# Substitutions in a minibinder directed at a bacterial 2'-5' RNA ligase family protein

The target is a bacterial protein of the 2'-5' RNA ligase family.

Target sequence: MPSRSLLRSTGVFRYSPELGPGAGHTRRDGGSTWWWLIIDCDPELGRYLRHQFLLGHRRTRALQSPLWGPHISVIRGEVPPNVAAWRRLDGATVEFDYDPMVRETEGFVWCPVSCAQALSVREELGLPREPTPALHLTIGNARQVVGGAG

Starting binder sequence: QMSREARLQKMLQMFRSYRRKGKSTAEAIRLVRDSKYYDDELAKDFAKELLESGEADPGDVDNM

In silico complex, binder last:
């Protein structure tokens, strides 16, 4: 999983981030927009990692900031069997390890994450400990640089 | 010059227009983000409106 080159940062747990009461929405797969849990990450970390990606591509790529800022999705529309613990750690800080070797999958740019506390939160809610896809830090979406060549 | 609110409404209008034309939610979001009306400072407000209205879910927003 994590490599020996992991770095550490902190974020904040946000359950149903910035969604009003009753904002839940049932998905076709039975999920709900209410059941979204993230670790809200330092914007400076996001800027740093995006900059590293751009330098690695000699600025031939553009990179859009993440729509919800840099974050780690811990639960994404999975209705917890044990809802009593929802929001228990809302606003709490959390440490996580990440691999600073930025990855790209079909334009989505991200870093692998290790965070035992996030996995424990999933178990507390009655969800499988390991999420699918595995925990990752969202950095942005890559595009080719347009223009200049006219 | 567009105000913040007017720009946000234009971004939402464009999203809904793309949806009416048959674009997927993710594709419609991407097209709005690539448009001249997109403002990074409005990114979360745009996403929040889509989530609260049920026009998107976390999976549509999480990867953008």
């Amino acid at each position: 999983m994590p490599s020996r080159s992991l770095l550490r940062s902190t974020g904040v747990f946000r359950y149903s981030p910035e969604l009003g009461p009753g904002a839940g929405h049932t998905r076709r797969d039975g999920g709900s927009t209410w059941w979204w849990l993230i670790i809200d990450c330092d914007p400076e970390l996001g800027r740093y990692l995006r900059h590293q990606f751009l330098l690695g591509h000699r600025r031939t790529r553009a990179l859009q900031s993440p729509l919800w800022g840099p974050h780690i999705s811990v639960i994404r529309g999975e209705v917890p069997p044990n809802v009593a613990a929802w929001r228990r750690l809302d606003g709490a800080t959390v440490e996580f390890d990440y691999d600073p070797m930025v990855r790209e999958t079909e334009g989505f740019v991200w870093c692998p994450v290790s965070c035992a506390q996030a996995l424990s939160v999933r178990e507390e809610l009655g969800l499988p400990r390991e999420p699918t896809p595995a925990l990752h830090l969202t950095i942005g979406n890559a595009r080719q640089v347009v223009g200049g060549a006219g | 010059q567009m105000s913040r609110e007017a720009r946000l409404q234009k971004m939402l209008q464009m999203f809904r227009s793309y949806r009416r034309k048959g674009k997927s939610t993710a594709e419609a979001i991407r097209l709005v983000r690539d448009s001249k009306y997109y403002d990074d400072e409005l990114a979360k407000d745009f996403a929040k409106e889509l989530l609260e209205s049920g026009e998107a879910d976390p999976g549509d927003v999480d990867n953008m």

All structures and binding effects described here are computed, and none has been measured.

## The binder's tail and helices

The first variant changes valine 61 to methionine in the binder's C-terminal loop, or tail, where Val61 rests against the target's Trp68. Predicted affinity falls sharply relative to the starting design, which remains the reference, the best design so far. No reliable bound structure emerges, and the longer side chain may lack room beside Trp68.

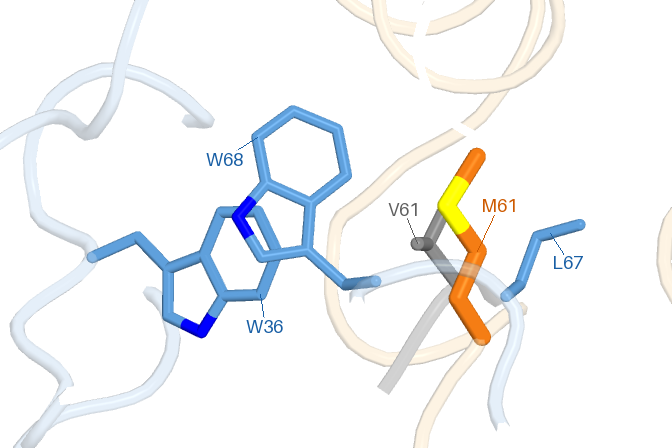
Valine 61 to methionine is overlaid on the earlier pose near Trp36, Leu67 and Trp68, with the old side chain gray, the new one orange and target residues blue. Throughout, dashed lines are the polar contacts of just the one model drawn; a bond that most other predictions lack is treated as absent in the text.

The next variant changes glutamine 13 to aspartate and serine 17 to lysine in helix 1, where neither has a steady target contact. Predicted affinity improves greatly, and this variant becomes the reference. The new residues also stay clear of the target, but the binder shifts. Its Arg30 meets the target's Glu106, Arg33 moves from target Ser65 and Leu67 to Asn141, and Glu49 pairs with target Arg28, while Asp34 releases target Arg143. Opposite charges one turn apart could stabilize helix 1, although neither substitution can be credited alone.

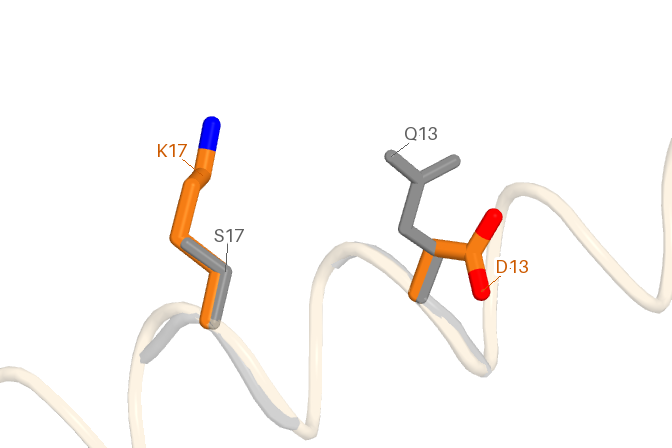
Glutamine 13 to aspartate and serine 17 to lysine are shown with the old binder overlaid on the new pose and no target residue close enough to draw.

In helix 3, Glu52 binds the target's Arg28 through a salt bridge and a backbone hydrogen bond. Given glutamate 52 to lysine, the variant is expected to fall far short of the reference. Lys52 only grazes target Ala23, the pose shifts, and the binder's Glu49 also loses Arg28. The reversed charge probably repels that arginine.

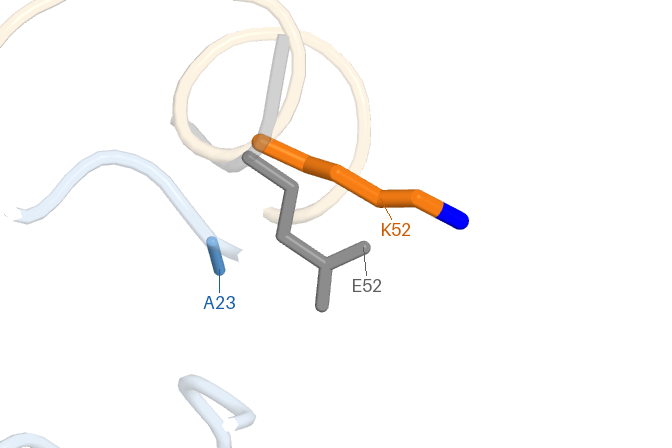
Glutamate 52 to lysine is shown near target Ala23, with the old binder overlaid on the new pose.

## The tail and the neighboring surface

Asparagine 63 to glycine alters a tail residue that lies against the target's Phe108 and hydrogen-bonds to His136, Thr138 and, through backbone, Asn141. This variant is predicted to be a much weaker binder than the reference. Its placement is uncertain, plausibly because glycine removes the amide and loosens the chain.

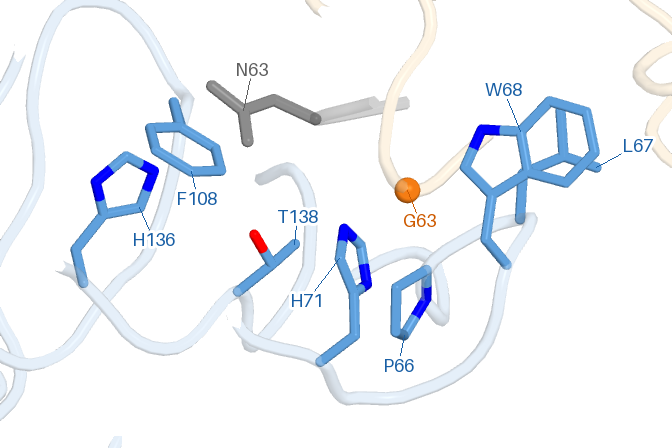
Asparagine 63 to glycine is overlaid on the earlier pose near target Trp68, Phe108, His136 and Thr138.

The adjacent Asp62 touches the target's Trp36, hydrogen-bonds to His71 and Ser73, and forms a salt bridge with Arg76. With aspartate 62 to glutamate, binding is expected to decrease relative to the reference. Glu62 retains all these partners and also leans on Arg76, so the contacts do not explain the decline. The extra methylene may strain the fit.

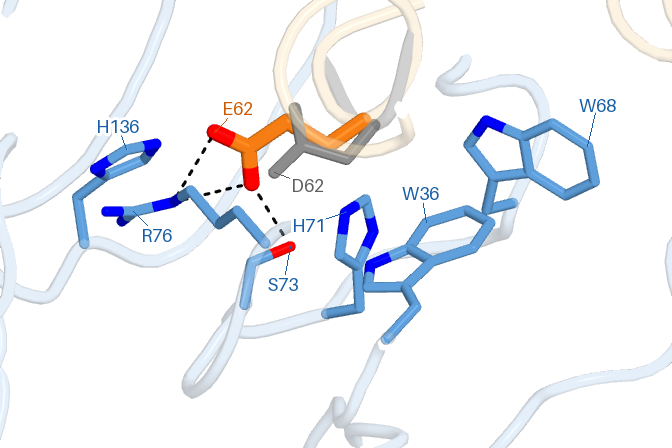
Aspartate 62 to glutamate is shown among target Trp36, His71, Ser73 and Arg76.

Proline 58 to glycine replaces a tail ring that nestles against the target's Thr33, Trp36 and Gly77. Computed affinity is far below that of the reference. Gly58 holds no steady contact, and the binder shifts, losing the salt bridge from its Glu49 to target Arg28. Proline probably supplies both nonpolar surface and rigidity.

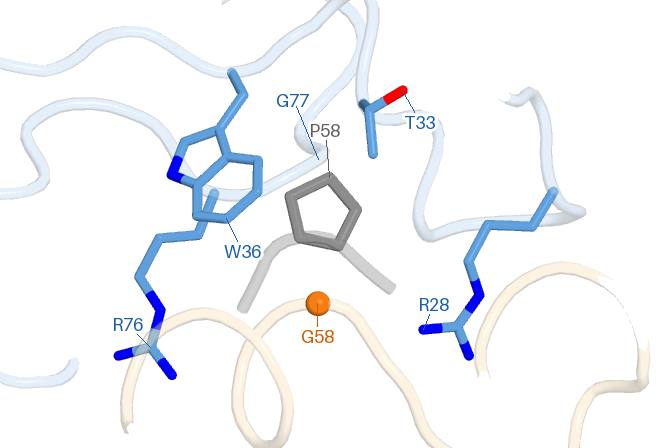
Proline 58 to glycine is shown near target Thr33, Trp36 and Gly77.

Arginine 33 to glutamine in helix 2 comes with aspartate 40 to glutamine in helix 3. Arg33 hydrogen-bonds to the target's Asn141 and Arg143, whereas Asp40 only brushes Gln64. Predicted affinity holds about steady, and the reference is retained. Gln33 makes only faint contacts, but Gln40 settles against target Gln64 and hydrogen-bonds to the Ser65 backbone, so gain and loss may cancel.

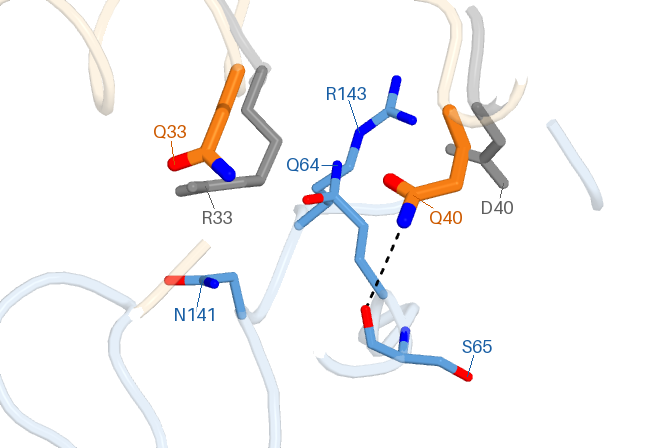
Arginine 33 to glutamine and aspartate 40 to glutamine are shown with target Gln64, Ser65, Asn141 and Arg143.

In the tail, Asp57 pairs with the target's Arg27, as Asp62 does with Arg76. Given aspartate 57 to glutamine and aspartate 62 to tyrosine, the variant is expected to bind far less well than the reference. No dependable pose is found. Lost charge and the bulky ring could both contribute.

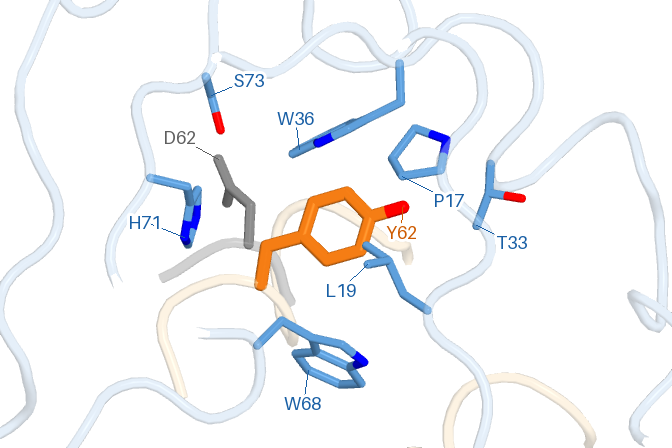
Aspartate 62 to tyrosine is shown among target Trp36, Trp68, His71 and Ser73.

Aspartate 57 to asparagine alters the partner of target Arg27 alone. This variant is predicted to be a weaker binder than the reference. Asn57 scarcely reaches Arg27, and the binder's Leu51 loses its backbone hydrogen bond to that residue. Since the two side chains are similar in size, charge appears to matter.

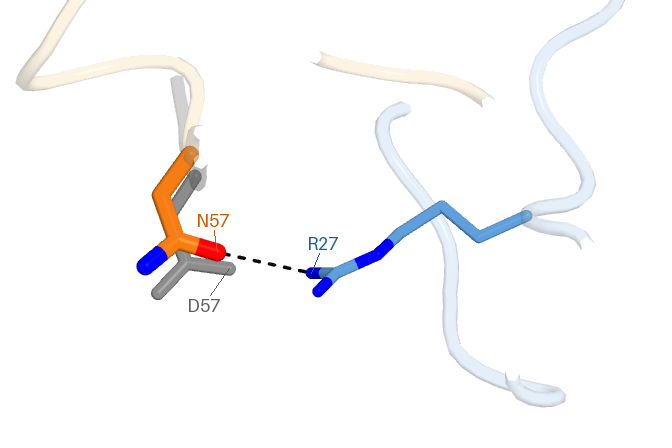
Aspartate 57 to asparagine is shown beside target Arg27.

## Helices 2 and 3

Glu27, in the binder's helix 2, has no lasting target contact. With glutamate 27 to alanine, binding is expected to stay roughly level, and the reference is unchanged. Ala27 likewise makes no steady contact, consistent with a position outside the interface.

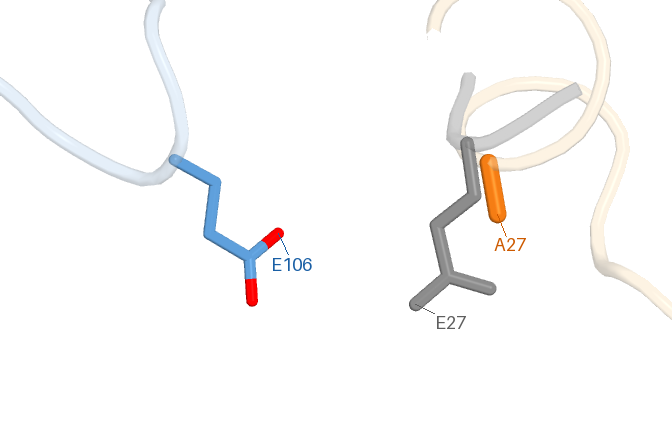
Glutamate 27 to alanine is shown with target Glu106.

Aspartate 40 to serine changes the helix 3 residue that brushes the target's Gln64. Computed affinity drops far below that of the reference. The complex cannot be modelled with confidence, a result that so light a contact does not explain.

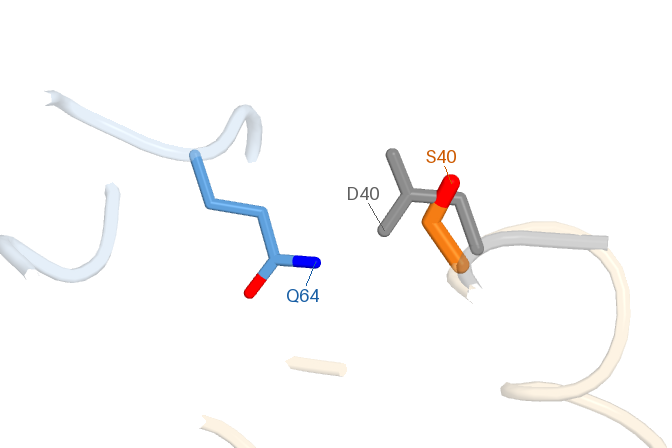
Aspartate 40 to serine is overlaid on the earlier pose beside target Gln64.

Aspartate 40 to glutamate, again beside target Gln64, is combined with alanine 56 to phenylalanine, at a tail residue with a backbone hydrogen bond to target Arg27. Predicted affinity declines steeply from the reference. The pose is unresolved. Phenylalanine might crowd the loop, but the effects of the two substitutions cannot be separated.

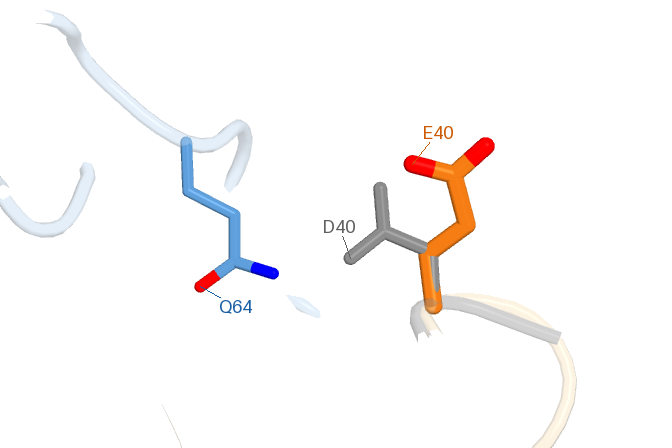
Aspartate 40 to glutamate is overlaid on the earlier pose beside target Gln64.

Glu49, in helix 3, forms a salt bridge with the target's Arg28. Given glutamate 49 to glutamine, the variant is expected to fall short of the reference. Gln49 has no steady partner, and new contacts from the binder's Lys44 and Lys48 to target Glu18 apparently fail to compensate. Arg28, like Arg27, seems to favor an acid.

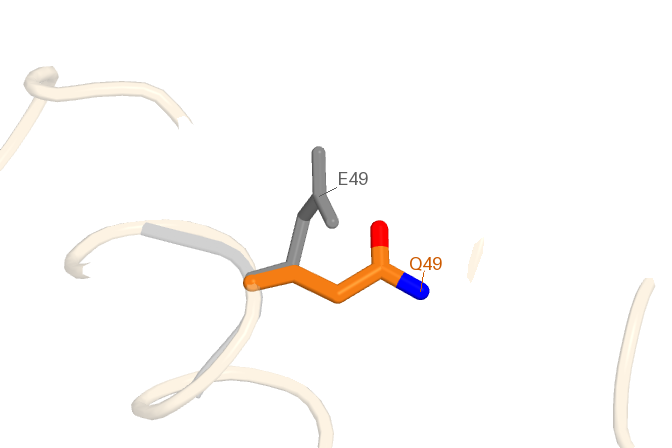
Glutamate 49 to glutamine is shown with the old binder overlaid on the new pose and no target residue close enough to draw.

## Helix 3 and the loops on either side

Asparagine 63 to tyrosine returns to the tail residue held by the target's Phe108, His136, Thr138 and Asn141. This variant is predicted to be a far weaker binder than the reference. As with glycine, no trustworthy pose results, suggesting that the site needs a compact hydrogen-bonding side chain.

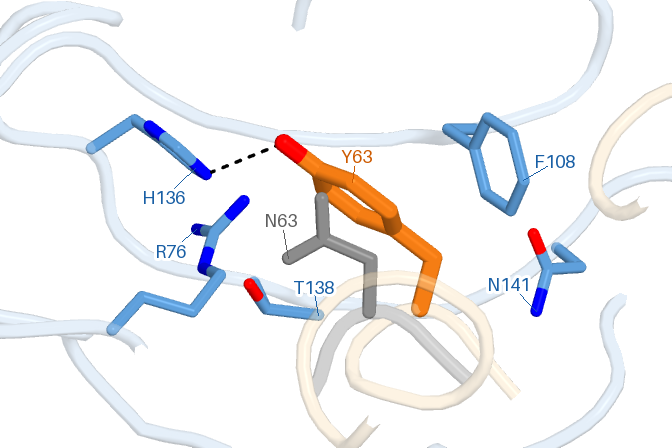
Asparagine 63 to tyrosine is shown among target Phe108, His136, Thr138 and Asn141.

Lys48, in helix 3, lies against the target's Leu19. With lysine 48 to isoleucine, binding is expected to increase, and this variant becomes the reference. Ile48 keeps the Leu19 contact, and the binder's Leu51 now reaches target Trp68. A branched hydrocarbon probably suits this nonpolar patch better than a flexible, charged chain.

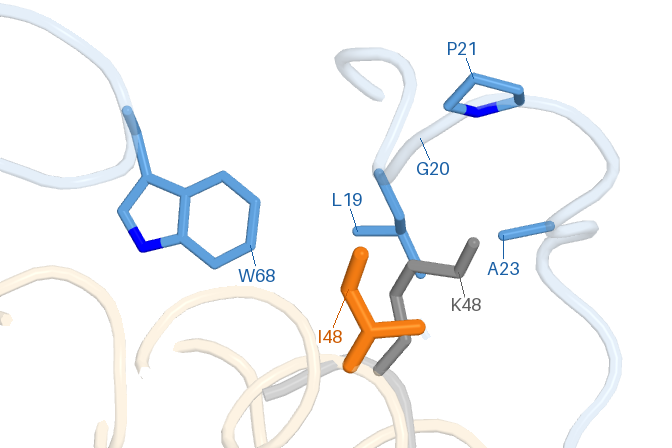
Lysine 48 to isoleucine is shown near target Leu19, Ala23 and Trp68.

Serine 35 to threonine, in the loop before helix 3, accompanies lysine 44 to phenylalanine within that helix. Ser35 skims the target's Arg143, and Lys44 rests on Trp68. Computed affinity is far below that of the new reference. No reliable pose is obtained. The rigid ring may fit poorly against Trp68, although threonine could also be responsible.

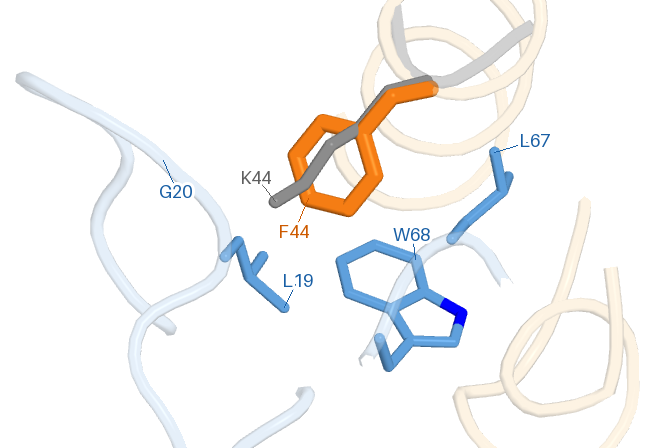
Lysine 44 to phenylalanine is overlaid on the earlier pose near target Leu19, Leu67 and Trp68.

Alanine 43 to arginine in helix 3 is paired with alanine 56 to phenylalanine in the tail. Ala43 sits against the target's Leu67, and Ala56 has its backbone hydrogen bond to Arg27. Predicted affinity declines greatly from the reference. The binder shifts, leaving Arg43 without a steady contact and Phe56 against target Phe108, and the salt bridges to target Glu106 and Arg143 break. Either larger side chain could have displaced it.

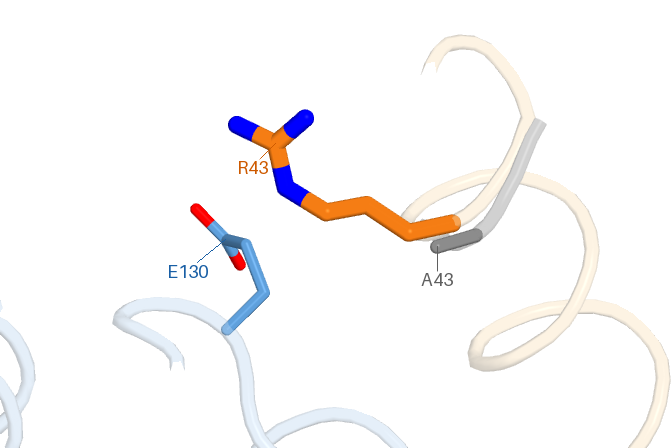
Alanine 43 to arginine is shown near target Glu130, with the old binder overlaid on the new pose.

In the current reference, loop residue Tyr38 hydrogen-bonds to the target's Gln64, while Asp40 touches Gln64 and pairs with Arg143. Given tyrosine 38 to tryptophan and aspartate 40 to threonine, the variant is expected to roughly equal the reference, which is kept. Trp38 lies against Arg143, Thr40 stays on Gln64, and helix 3 gains contacts with target Leu67 and Trp68. The added packing may offset the lost polar interactions.

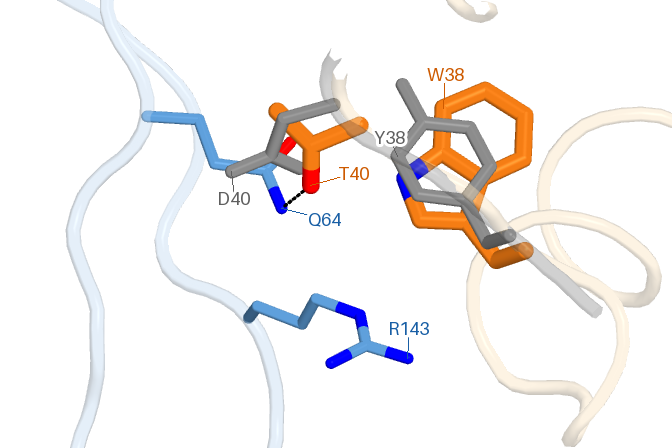
Tyrosine 38 to tryptophan and aspartate 40 to threonine are shown with target Gln64 and Arg143.

Glycine 54 to aspartate alters the turn after helix 3, where Gly54 makes a backbone hydrogen bond with the target's Arg27. This variant is predicted to be a much weaker binder than the reference. Its pose is uncertain. The turn may require glycine's backbone freedom, or the nearby target Asp29 may repel the new acid.

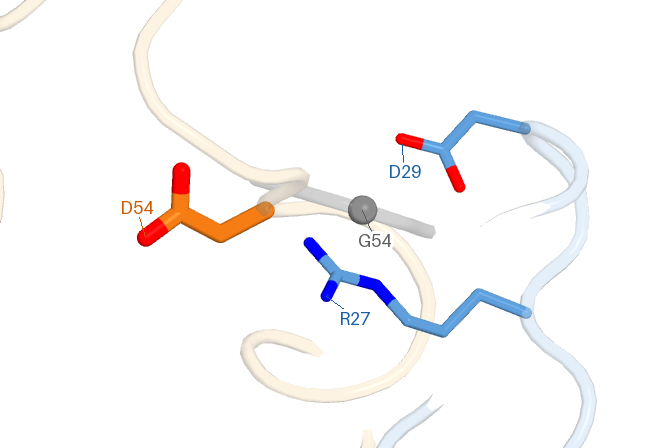
Glycine 54 to aspartate is overlaid on the earlier pose near target Arg27 and Asp29.

## The interface as a whole

The best design carries glutamine 13 to aspartate, serine 17 to lysine and lysine 48 to isoleucine. It has a confidently modelled interface and is predicted to bind far better than the starting design.

Final binder sequence: QMSREARLQKMLDMFRKYRRKGKSTAEAIRLVRDSKYYDDELAKDFAIELLESGEADPGDVDNM

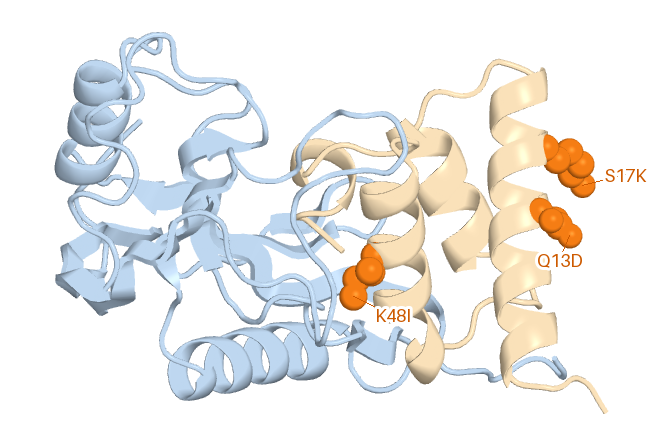
The final complex is shown with the target pale blue, the binder pale orange and the side chains that differ from the start as orange spheres.

The predictions favor a closely fitted tail, with Pro58 against the target's Trp36, Val61 beside Trp68, the short acid Asp62 at Ser73 and Arg76, and the amide of Asn63 at His136 and Thr138. They also favor acids at binder positions 49 and 52 facing target Arg28 and at 57 facing Arg27, with glycine in the turn at 54. The target's Leu19 and Trp68 are best met by aliphatic residues, Ile48 and Leu51. Away from the interface, Asp13 and Lys17 are favored as a pair.

Binder position 27 accepts alanine, and positions 33, 38 and 40 tolerate certain paired substitutions, although serine alone at 40 fares badly. The predictions argue against neutralizing or reversing the acids that face Arg27 and Arg28, lengthening residues 61 to 63, or replacing Pro58 or Asn63 with glycine. Bulky residues at 43, 44 and 56 also warrant caution, though they appear only in double substitutions.